Scientist: The target is TnpB, an accessory protein of an IS66 family insertion sequence element from Accumulibacter sp.

Its sequence, possibly a single domain, is: MIALSTRLRVWVASEPADFRCSIDGLARRVRQTLAEDPFSGALFVFRNRRRTAVKLLVYDGQGFWLCQKRLSQGRFSFWPEASPGQVLAPHALAVLLSGGDHAAAGGRRQWPSGSTRSA

The starting design, a 92-residue minibinder, is: RSYVTITNVSDPRFRPLGPMARFLLRLLLGPAALDGRLPIRFRVDEDGDDVRLTVVVPRGAPPPPPYYFSDDDDDAPPAVDGVEIRMRFRRR

The two are predicted to dock like this:
């Protein structure tokens, strides 16, 4: 319902999270680090310390979705600088999530992160 | 336990996943997965009300099926050369 009924709020945590956490562990980090409500329907985004994976946490009214994207090569190098986190527009999130795929598509530098070269 | 190869996220086999799962999958796959630009392989495992989806987008030639995903170390690189997406739903 979140994407269908209202504007999706996206929070990206600037600090890495321990990806051995369960859903409950990440929900606790949302409260403790971002001072946000993990049940709010906002999408919460985390990166591991190695920058090789991201996790997404969202409550849809019936339960939690926990999603992970892992890279065999490359890193999620474009990441918000503002601590403890930053609200992102949907297009900025798309750029962030695609930054480790195949491209220097770090989105034509829409994000204020540095440049990345890829083949 | 076998992968299904598809060309995009509009494949009818994704319809049973519901609108939230499809939204998240499109978000995680990004524009490169649209219109069949990369082969996508996925597997859905259900256990009661829990749903687990694993999607693999190989960087190059698709790996030999089936890839076994018994490793729970989320910090490890995926076994396939490419991108791995895991999605899990927990009611409550």
């Amino acid at each position: 319902m979140i994407a269908l009924s209202t504007r999706l709020r996206v929070w990206v945590a600037s600090e890495p999270a321990d990806f051995r956490c369960s859903i409950d562990g990440l929900a606790r980090r949302v409260r403790q680090t971002l001072a946000e409500d993990p049940f709010s329907g906002a999408l919460f985004v985390f990166r591991n310390r190695r920058r090789t994976a991201v996790k997404l946490l969202v409550y849809d009214g019936q339960g939690f979705w926990l999603c992970q994207k892992r890279l065999s090569q490359g890193r999620f190098s474009f990441w918000p600088e503002a601590s403890p986190g930053q609200v992102l527009a949907p297009h900025a999130l798309a750029v962030l999530l695609s930054g480790g795929d195949h491209a220097a598509a770090g989105g034509r530098r829409q994000w204020p992160s540095g440049s990345t070269r890829s083949a | 336990r076998s992968y299904v190869t598809i060309t995009n996220v509009s494949d009818p086999r994704f319809r049973p996943l519901g609108p939230m799962a499809r939204f998240l999958l499109r978000l995680l796959l990004g524009p490169a997965a649209l219109d069949g630009r990369l082969p996508i392989r996925f597997r859905v495992d259900e256990d009661g009300d829990d749903v687990r989806l694993t999607v693999v987008v190989p960087r190059g030639a698709p790996p030999p099926p089936p890839y076994y995903f018994s490793d729970d170390d989320d910090d490890a690189p995926p076994a396939v050369d490419g991108v791995e997406i895991r999605m899990r739903f927990r009611r409550r």

Where does it sit on the target?

Colleague: Its third strand pairs with the target's backbone between Gln62 and Ser72, and its first helix covers a hydrophobic surface around target Val58, Trp65, Cys67 and Leu97. All structures and binding effects here are computed predictions, not measurements.

Scientist: What happens with A21L and L28K? In the binder's helix, Ala21 rests on target Trp65, and Leu28 on target Leu56, Cys67 and Lys69.

Colleague: Predicted binding is greatly reduced, and no reliable binding arrangement emerges. Lysine may bring charge into a greasy patch, or leucine may crowd the tryptophan.

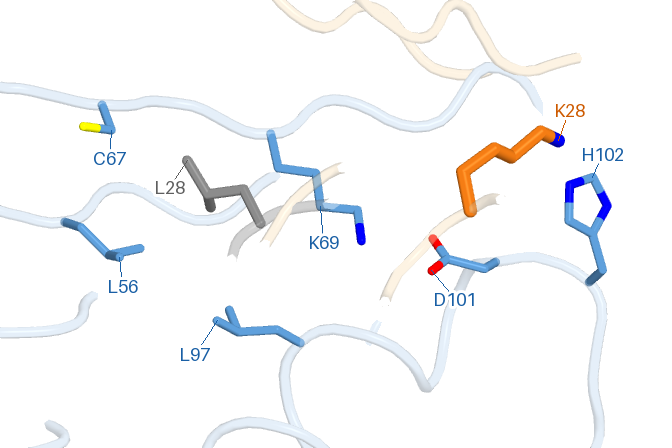
L28K overlaid on the earlier pose near target Leu56, Cys67 and Lys69, with the old side chain gray, the new one orange and target residues blue. Here and below, any dashes link polar atoms that lie close in one sampled model; the text counts only contacts that most of the models share.

Scientist: And I85T, R88V and R90M, in the pairing strand? Ile85 lies against target Lys69, Arg88 pairs with target Leu66, and Arg90 touches target Ile23 and forms a salt bridge with Asp24.

Colleague: The predicted effect is negative. Backbone pairing survives, but threonine only grazes the target and methionine cannot make the salt bridge. Either loss could be responsible.

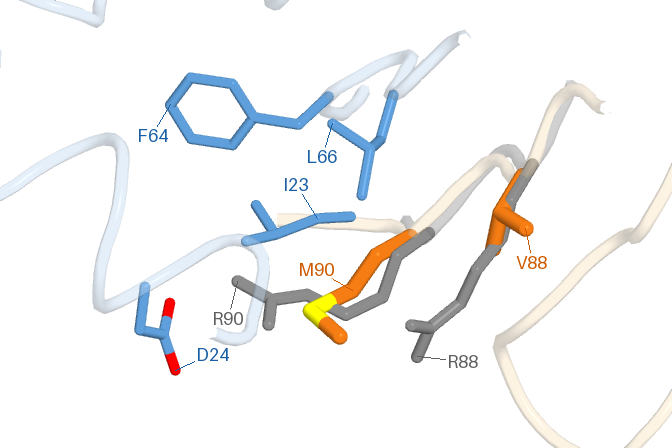
R90M and R88V with target Ile23, Asp24, Phe64 and Leu66.

Scientist: What about R59S, I85H and F89K? Loop residue Arg59 brushes target Gln73 and Asp101. In the strand, Ile85 meets target Lys69, and Phe89 covers target Gln62 through Trp65.

Colleague: This mutant is predicted to be severely damaging. The binder sits differently, and neither new strand residue holds a contact. The strand probably needs its hydrophobic side chains to stay seated.

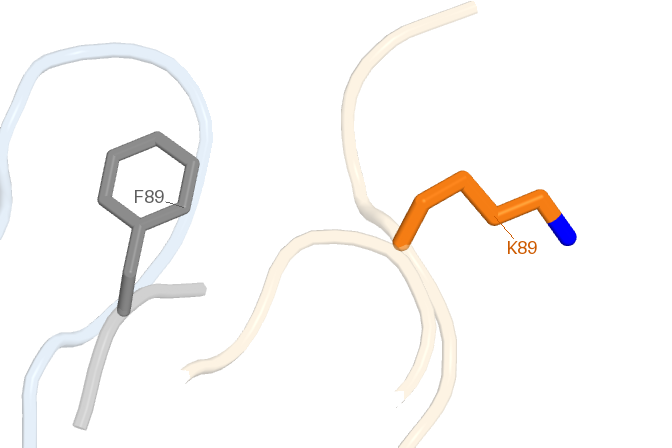
F89K, with the earlier binder overlaid on the mutant's pose and no target residue near enough to draw.

Scientist: Take D74H and R92V, both in loops. Asp74 has a salt bridge to target Lys55, and Arg92 a backbone hydrogen bond to target Gln62.

Colleague: Predicted binding is essentially unchanged. Histidine gives up the bridge, while valine keeps the backbone bond and leans on target Gly63 and Phe64. The bridge may be worth little, or the new packing may offset it.

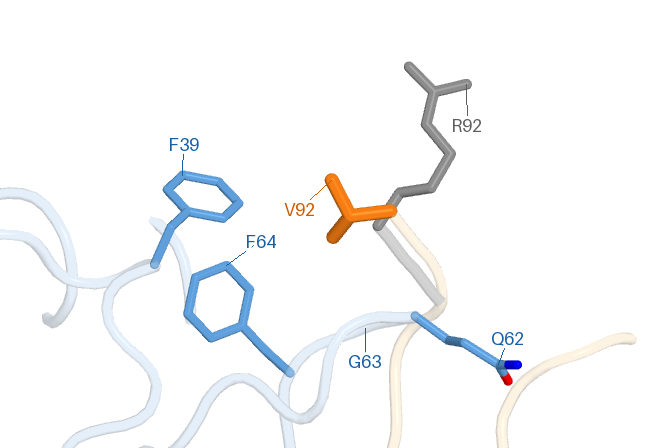
R92V with target Phe39, Gln62, Gly63 and Phe64.

Scientist: How do the loop replacements R59T and D75N fare? Arg59 only skims the target, while Asp75 hydrogen-bonds to target Asn48 and Arg50.

Colleague: They are predicted to be tolerated, without gain. Thr59 has no lasting contact, and Asn75 trades those bonds for a light touch on target Phe19 and Arg20. Exposed hydrogen bonds often add little because water competes for them, which may apply here.

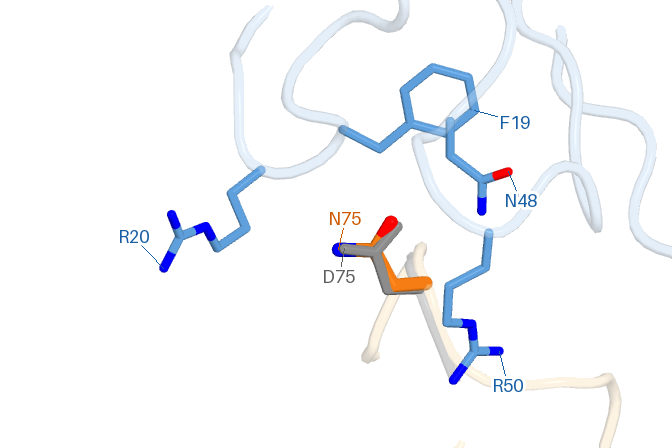
D75N with target Phe19, Arg20, Asn48 and Arg50.

Scientist: And P77D with V80F? Both loop residues graze target Ser72, and Pro77 also lies near target Arg50.

Colleague: The predicted effect is neutral. Asp77 gains a salt bridge to target Arg50, perhaps too exposed to matter, and Phe80 still hardly reaches the target.

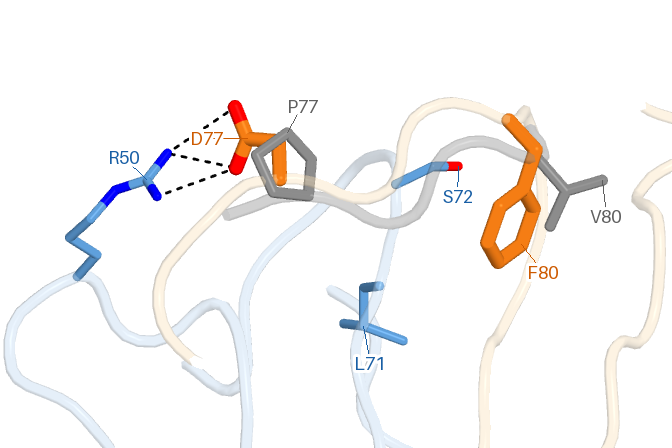
P77D and V80F with target Arg50, Leu71 and Ser72.

Scientist: What of L38I, D74S and F89I? Leu38 is in a loop with no stable target contact, Asp74 pairs with target Lys55, and Phe89 spans target Gln62 through Trp65.

Colleague: Predicted binding stays about level. Ile38 remains uninvolved, Ser74 makes backbone hydrogen bonds to target Gln68 and Arg70, and Ile89 still rests on target Trp65. Position 89 apparently can do without a ring if it stays hydrophobic.

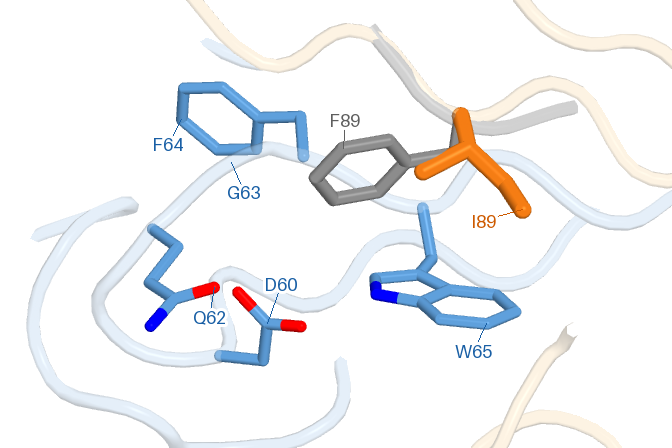
F89I with target Asp60 and Gln62 through Trp65.

Scientist: Then I85Q and F89H, at the strand positions that contact target Lys69 and Trp65?

Colleague: The pair is predicted to weaken binding sharply. The binder adopts another pose, with neither residue engaged. Polar side chains again seem unsuitable, though changing both leaves each position's share unknown.

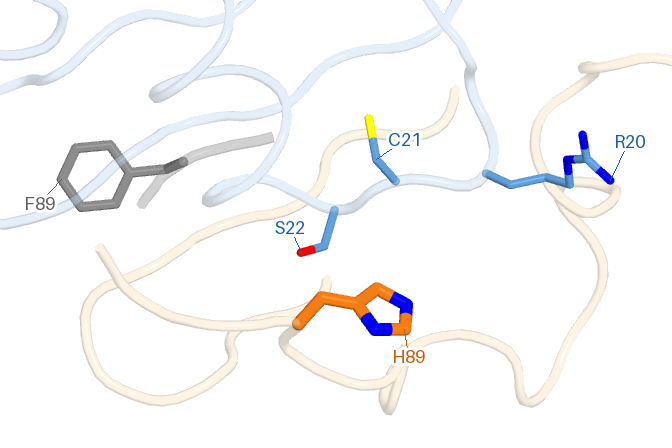
F89H, with the earlier binder overlaid on the mutant's pose, near target Arg20, Cys21 and Ser22.

Scientist: Consider D74E, P78F and D81I, in the loop before that strand. Asp74 bridges to target Lys55, Pro78 lies on target Arg70, Leu71 and Ser72, and Asp81 hydrogen-bonds to that serine.

Colleague: This is computed to be unfavorable. All three positions lose contact and the strand slips, so binder Glu84 pairs with target Gln68 instead of Arg70. Since other replacements at 74 are tolerated, I suspect the bulky ring at 78 or the lost bond at 81.

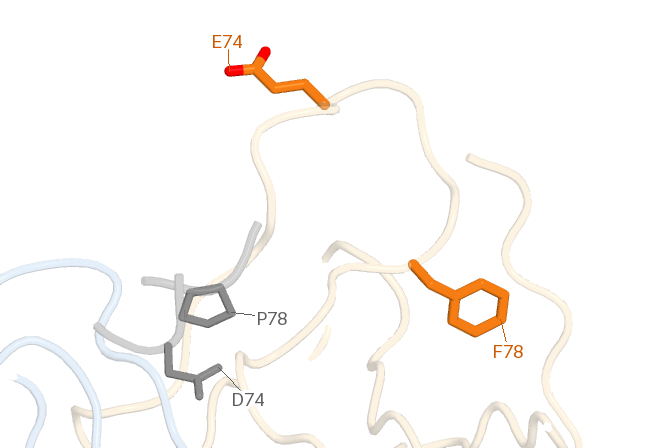
D74E and P78F, with the earlier binder overlaid on the mutant's pose and no target residue within drawing range.

Scientist: What about R1G, R59A and S70D? All are in loops, and only Arg59 even brushes the target.

Colleague: Predicted binding is much the same. Asp70 comes lightly against target Lys55, while binder Asp74 loses its bridge to that lysine. These positions look peripheral.

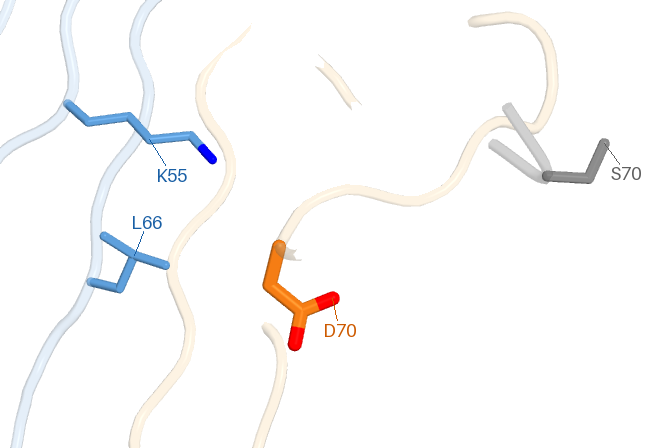
S70D, with the earlier binder overlaid on the mutant's pose, near target Lys55 and Leu66.

Scientist: And L24I with L27I, in the helix? Leu24 contacts target Val58, Trp65 and Cys67, and Leu27 contacts target Leu93 and Leu97.

Colleague: They are predicted to be tolerated with no real change, so the starting design is still the running best. Ile24 retains only target Cys67, and Ile27 only target Leu93. Keeping this face hydrophobic may matter more than its exact fit.

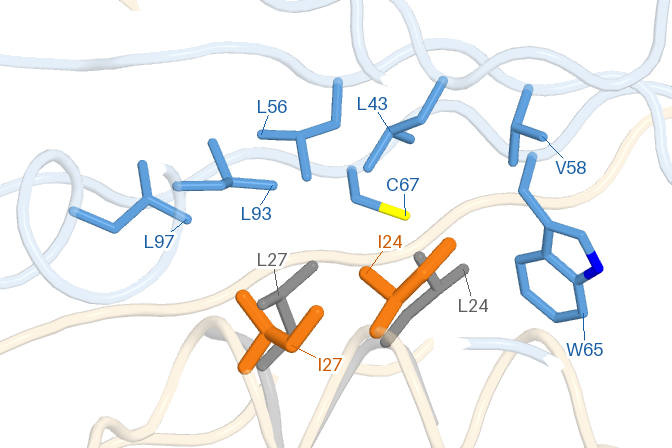
L24I and L27I with target Val58, Trp65, Cys67, Leu93 and Leu97.

Scientist: How about A21G, P78L and R88F? Ala21 touches target Trp65, Pro78 sits on target Arg70 through Ser72, and Arg88 pairs with the backbone of target Leu66.

Colleague: Predicted binding is improved, and all three replacements enter the running best. Phe88 keeps the backbone bond and adds packing against target Ile23, which the earlier valine lacks. Leu78 holds proline's contacts. Gly21 scarcely meets target Trp65, but binder Leu17 now reaches it. Extra hydrophobic burial is a plausible cause, though no single replacement can be credited.

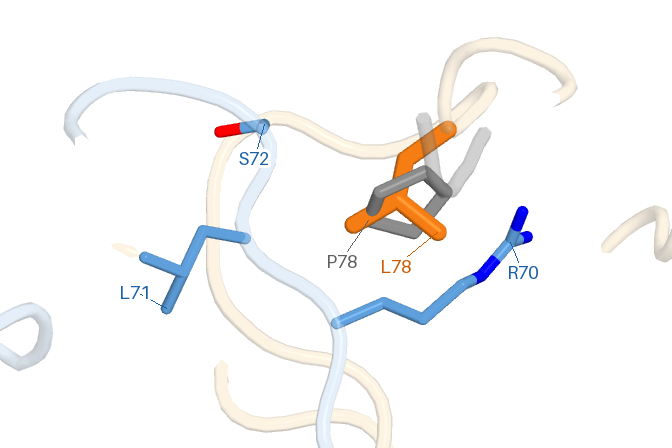
P78L with target Arg70, Leu71 and Ser72.

Scientist: On that design, what do L28F, L29N and R59F do? In the helix, Leu28 fits against target Leu56 and Cys67, and Leu29 grazes target Asp101. Arg59 skims target Gln73.

Colleague: Together they are predicted to weaken binding. Phe28 actually touches more of the target, including Leu97, and Phe59 reaches target Ala104 and Arg108, while Asn29 has no stable contact. The contacts don't explain this result, although asparagine is generally a poorer helix former than leucine.

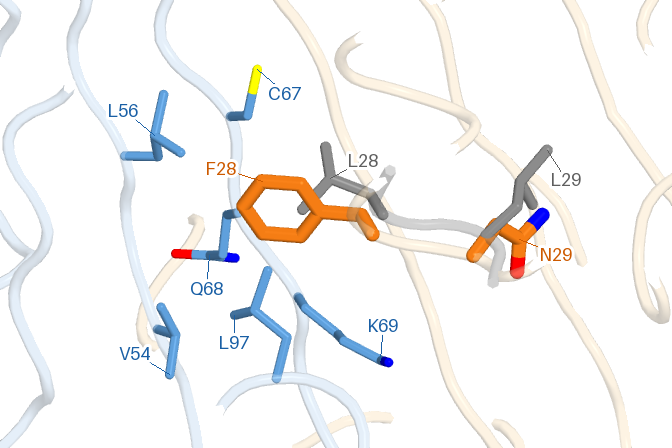
L28F and L29N with target Leu56, Cys67, Lys69 and Leu97.

Scientist: And M20L with R86S? Helix residue Met20 lies on target Asp60 and Trp65. Strand residue Arg86 pairs with target Gln68 and sits close to target Arg70.

Colleague: This mutant is computed to be favorable and becomes the running best. Leu20 keeps those contacts and adds target Val58, while Ser86 preserves the pairing without putting a positive charge beside the target's arginine. Elsewhere, binder Val51 reaches target Trp65, and binder Arg92 bridges to target Asp24. Closer packing, less repulsion or both could account for it.

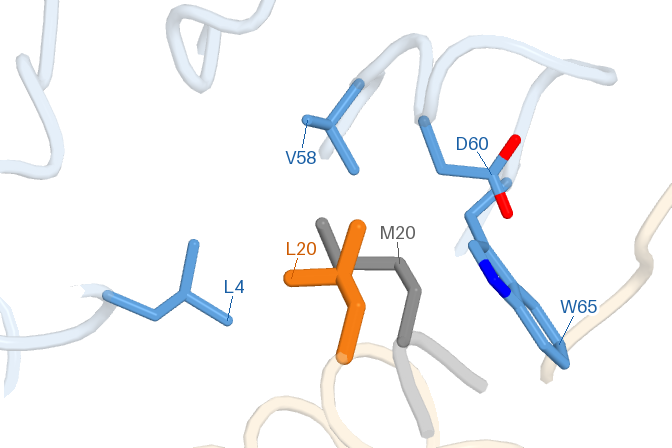
M20L with target Leu4, Val58, Asp60 and Trp65.

Scientist: What about V80P, G82V and S86R? In the loop, Val80 brushes target Ser72 and Gly82 hydrogen-bonds to it through the backbone. Ser86 pairs with target Gln68.

Colleague: Predicted binding is reduced. The backbone bonds persist, but Arg86 is again next to target Arg70, and binder Leu78 and Ile85 lose their packing on target Leu71 and Lys69, respectively. Renewed repulsion may contribute, as may a stiffer loop.

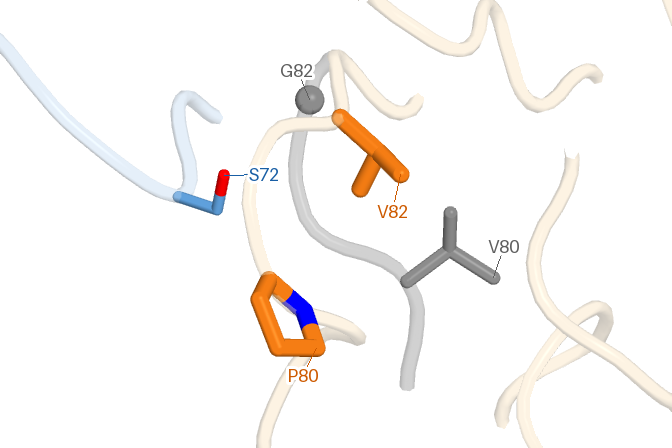
G82V and V80P with target Ser72.

Scientist: And G82V with F23R? Gly82 has those bonds to target Ser72, and helix residue Phe23 rests on target Ser5 and Leu8.

Colleague: The combination is predicted to be damaging. Arg23 lies against target Leu4 instead. Val82 keeps its bonds, but binder Leu78 again leaves target Leu71. Valine may distort the loop, though it is never tried alone and losing the aromatic contact could matter too.

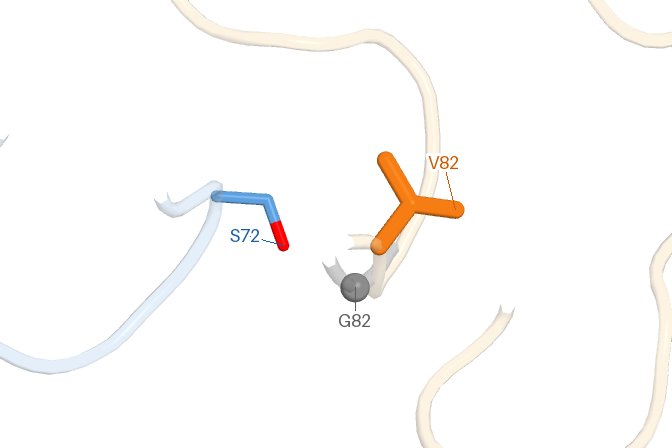
G82V with target Ser72.

Scientist: Which design is best overall?

Colleague: The one carrying M20L, A21G, P78L, R86S and R88F. Its predicted binding is greatly improved over the start, and its interface is modelled with confidence.

Its sequence is: RSYVTITNVSDPRFRPLGPLGRFLLRLLLGPAALDGRLPIRFRVDEDGDDVRLTVVVPRGAPPPPPYYFSDDDDDAPLAVDGVEISMFFRRR

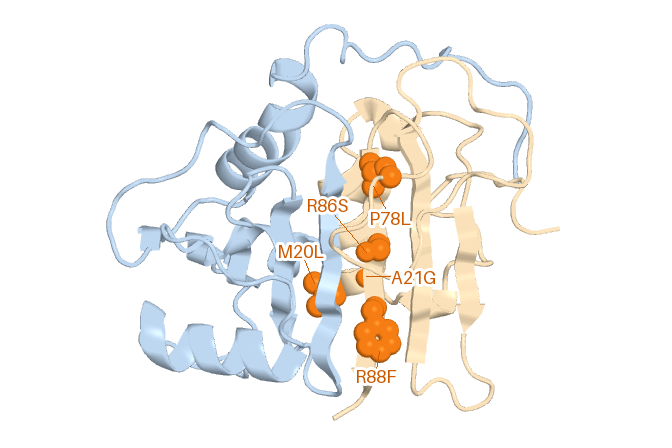
The final complex, with the target pale blue, the binder pale orange and side chains that differ from the start as orange spheres.

Scientist: So what does this target want from a binder?

Colleague: The predictions favor a strand paired along target Gln62 to Ser72, with hydrophobic side chains at binder positions 85 and 89, where 89 accepts phenylalanine or isoleucine. They also favor Phe88 against target Ile23, a small neutral residue at 86 beside target Arg70, and Arg90 near target Asp24.

On the binder's helix, they favor a nonpolar face over target Leu8, Val58, Trp65, Cys67 and Leu93: leucine at 20 and 28, a small residue at 21, phenylalanine at 23, and leucine or isoleucine at 24 and 27. In the loop, they favor leucine or proline at 78 and glycine at 82, while new polar contacts around 74 to 77 appear to offer little.

They argue against polar residues at 85 and 89, positive charge at 23, 28 or 86, phenylalanine at 28 or 78, and valine at 82. Because every mutant combines replacements, each of these preferences is an inference.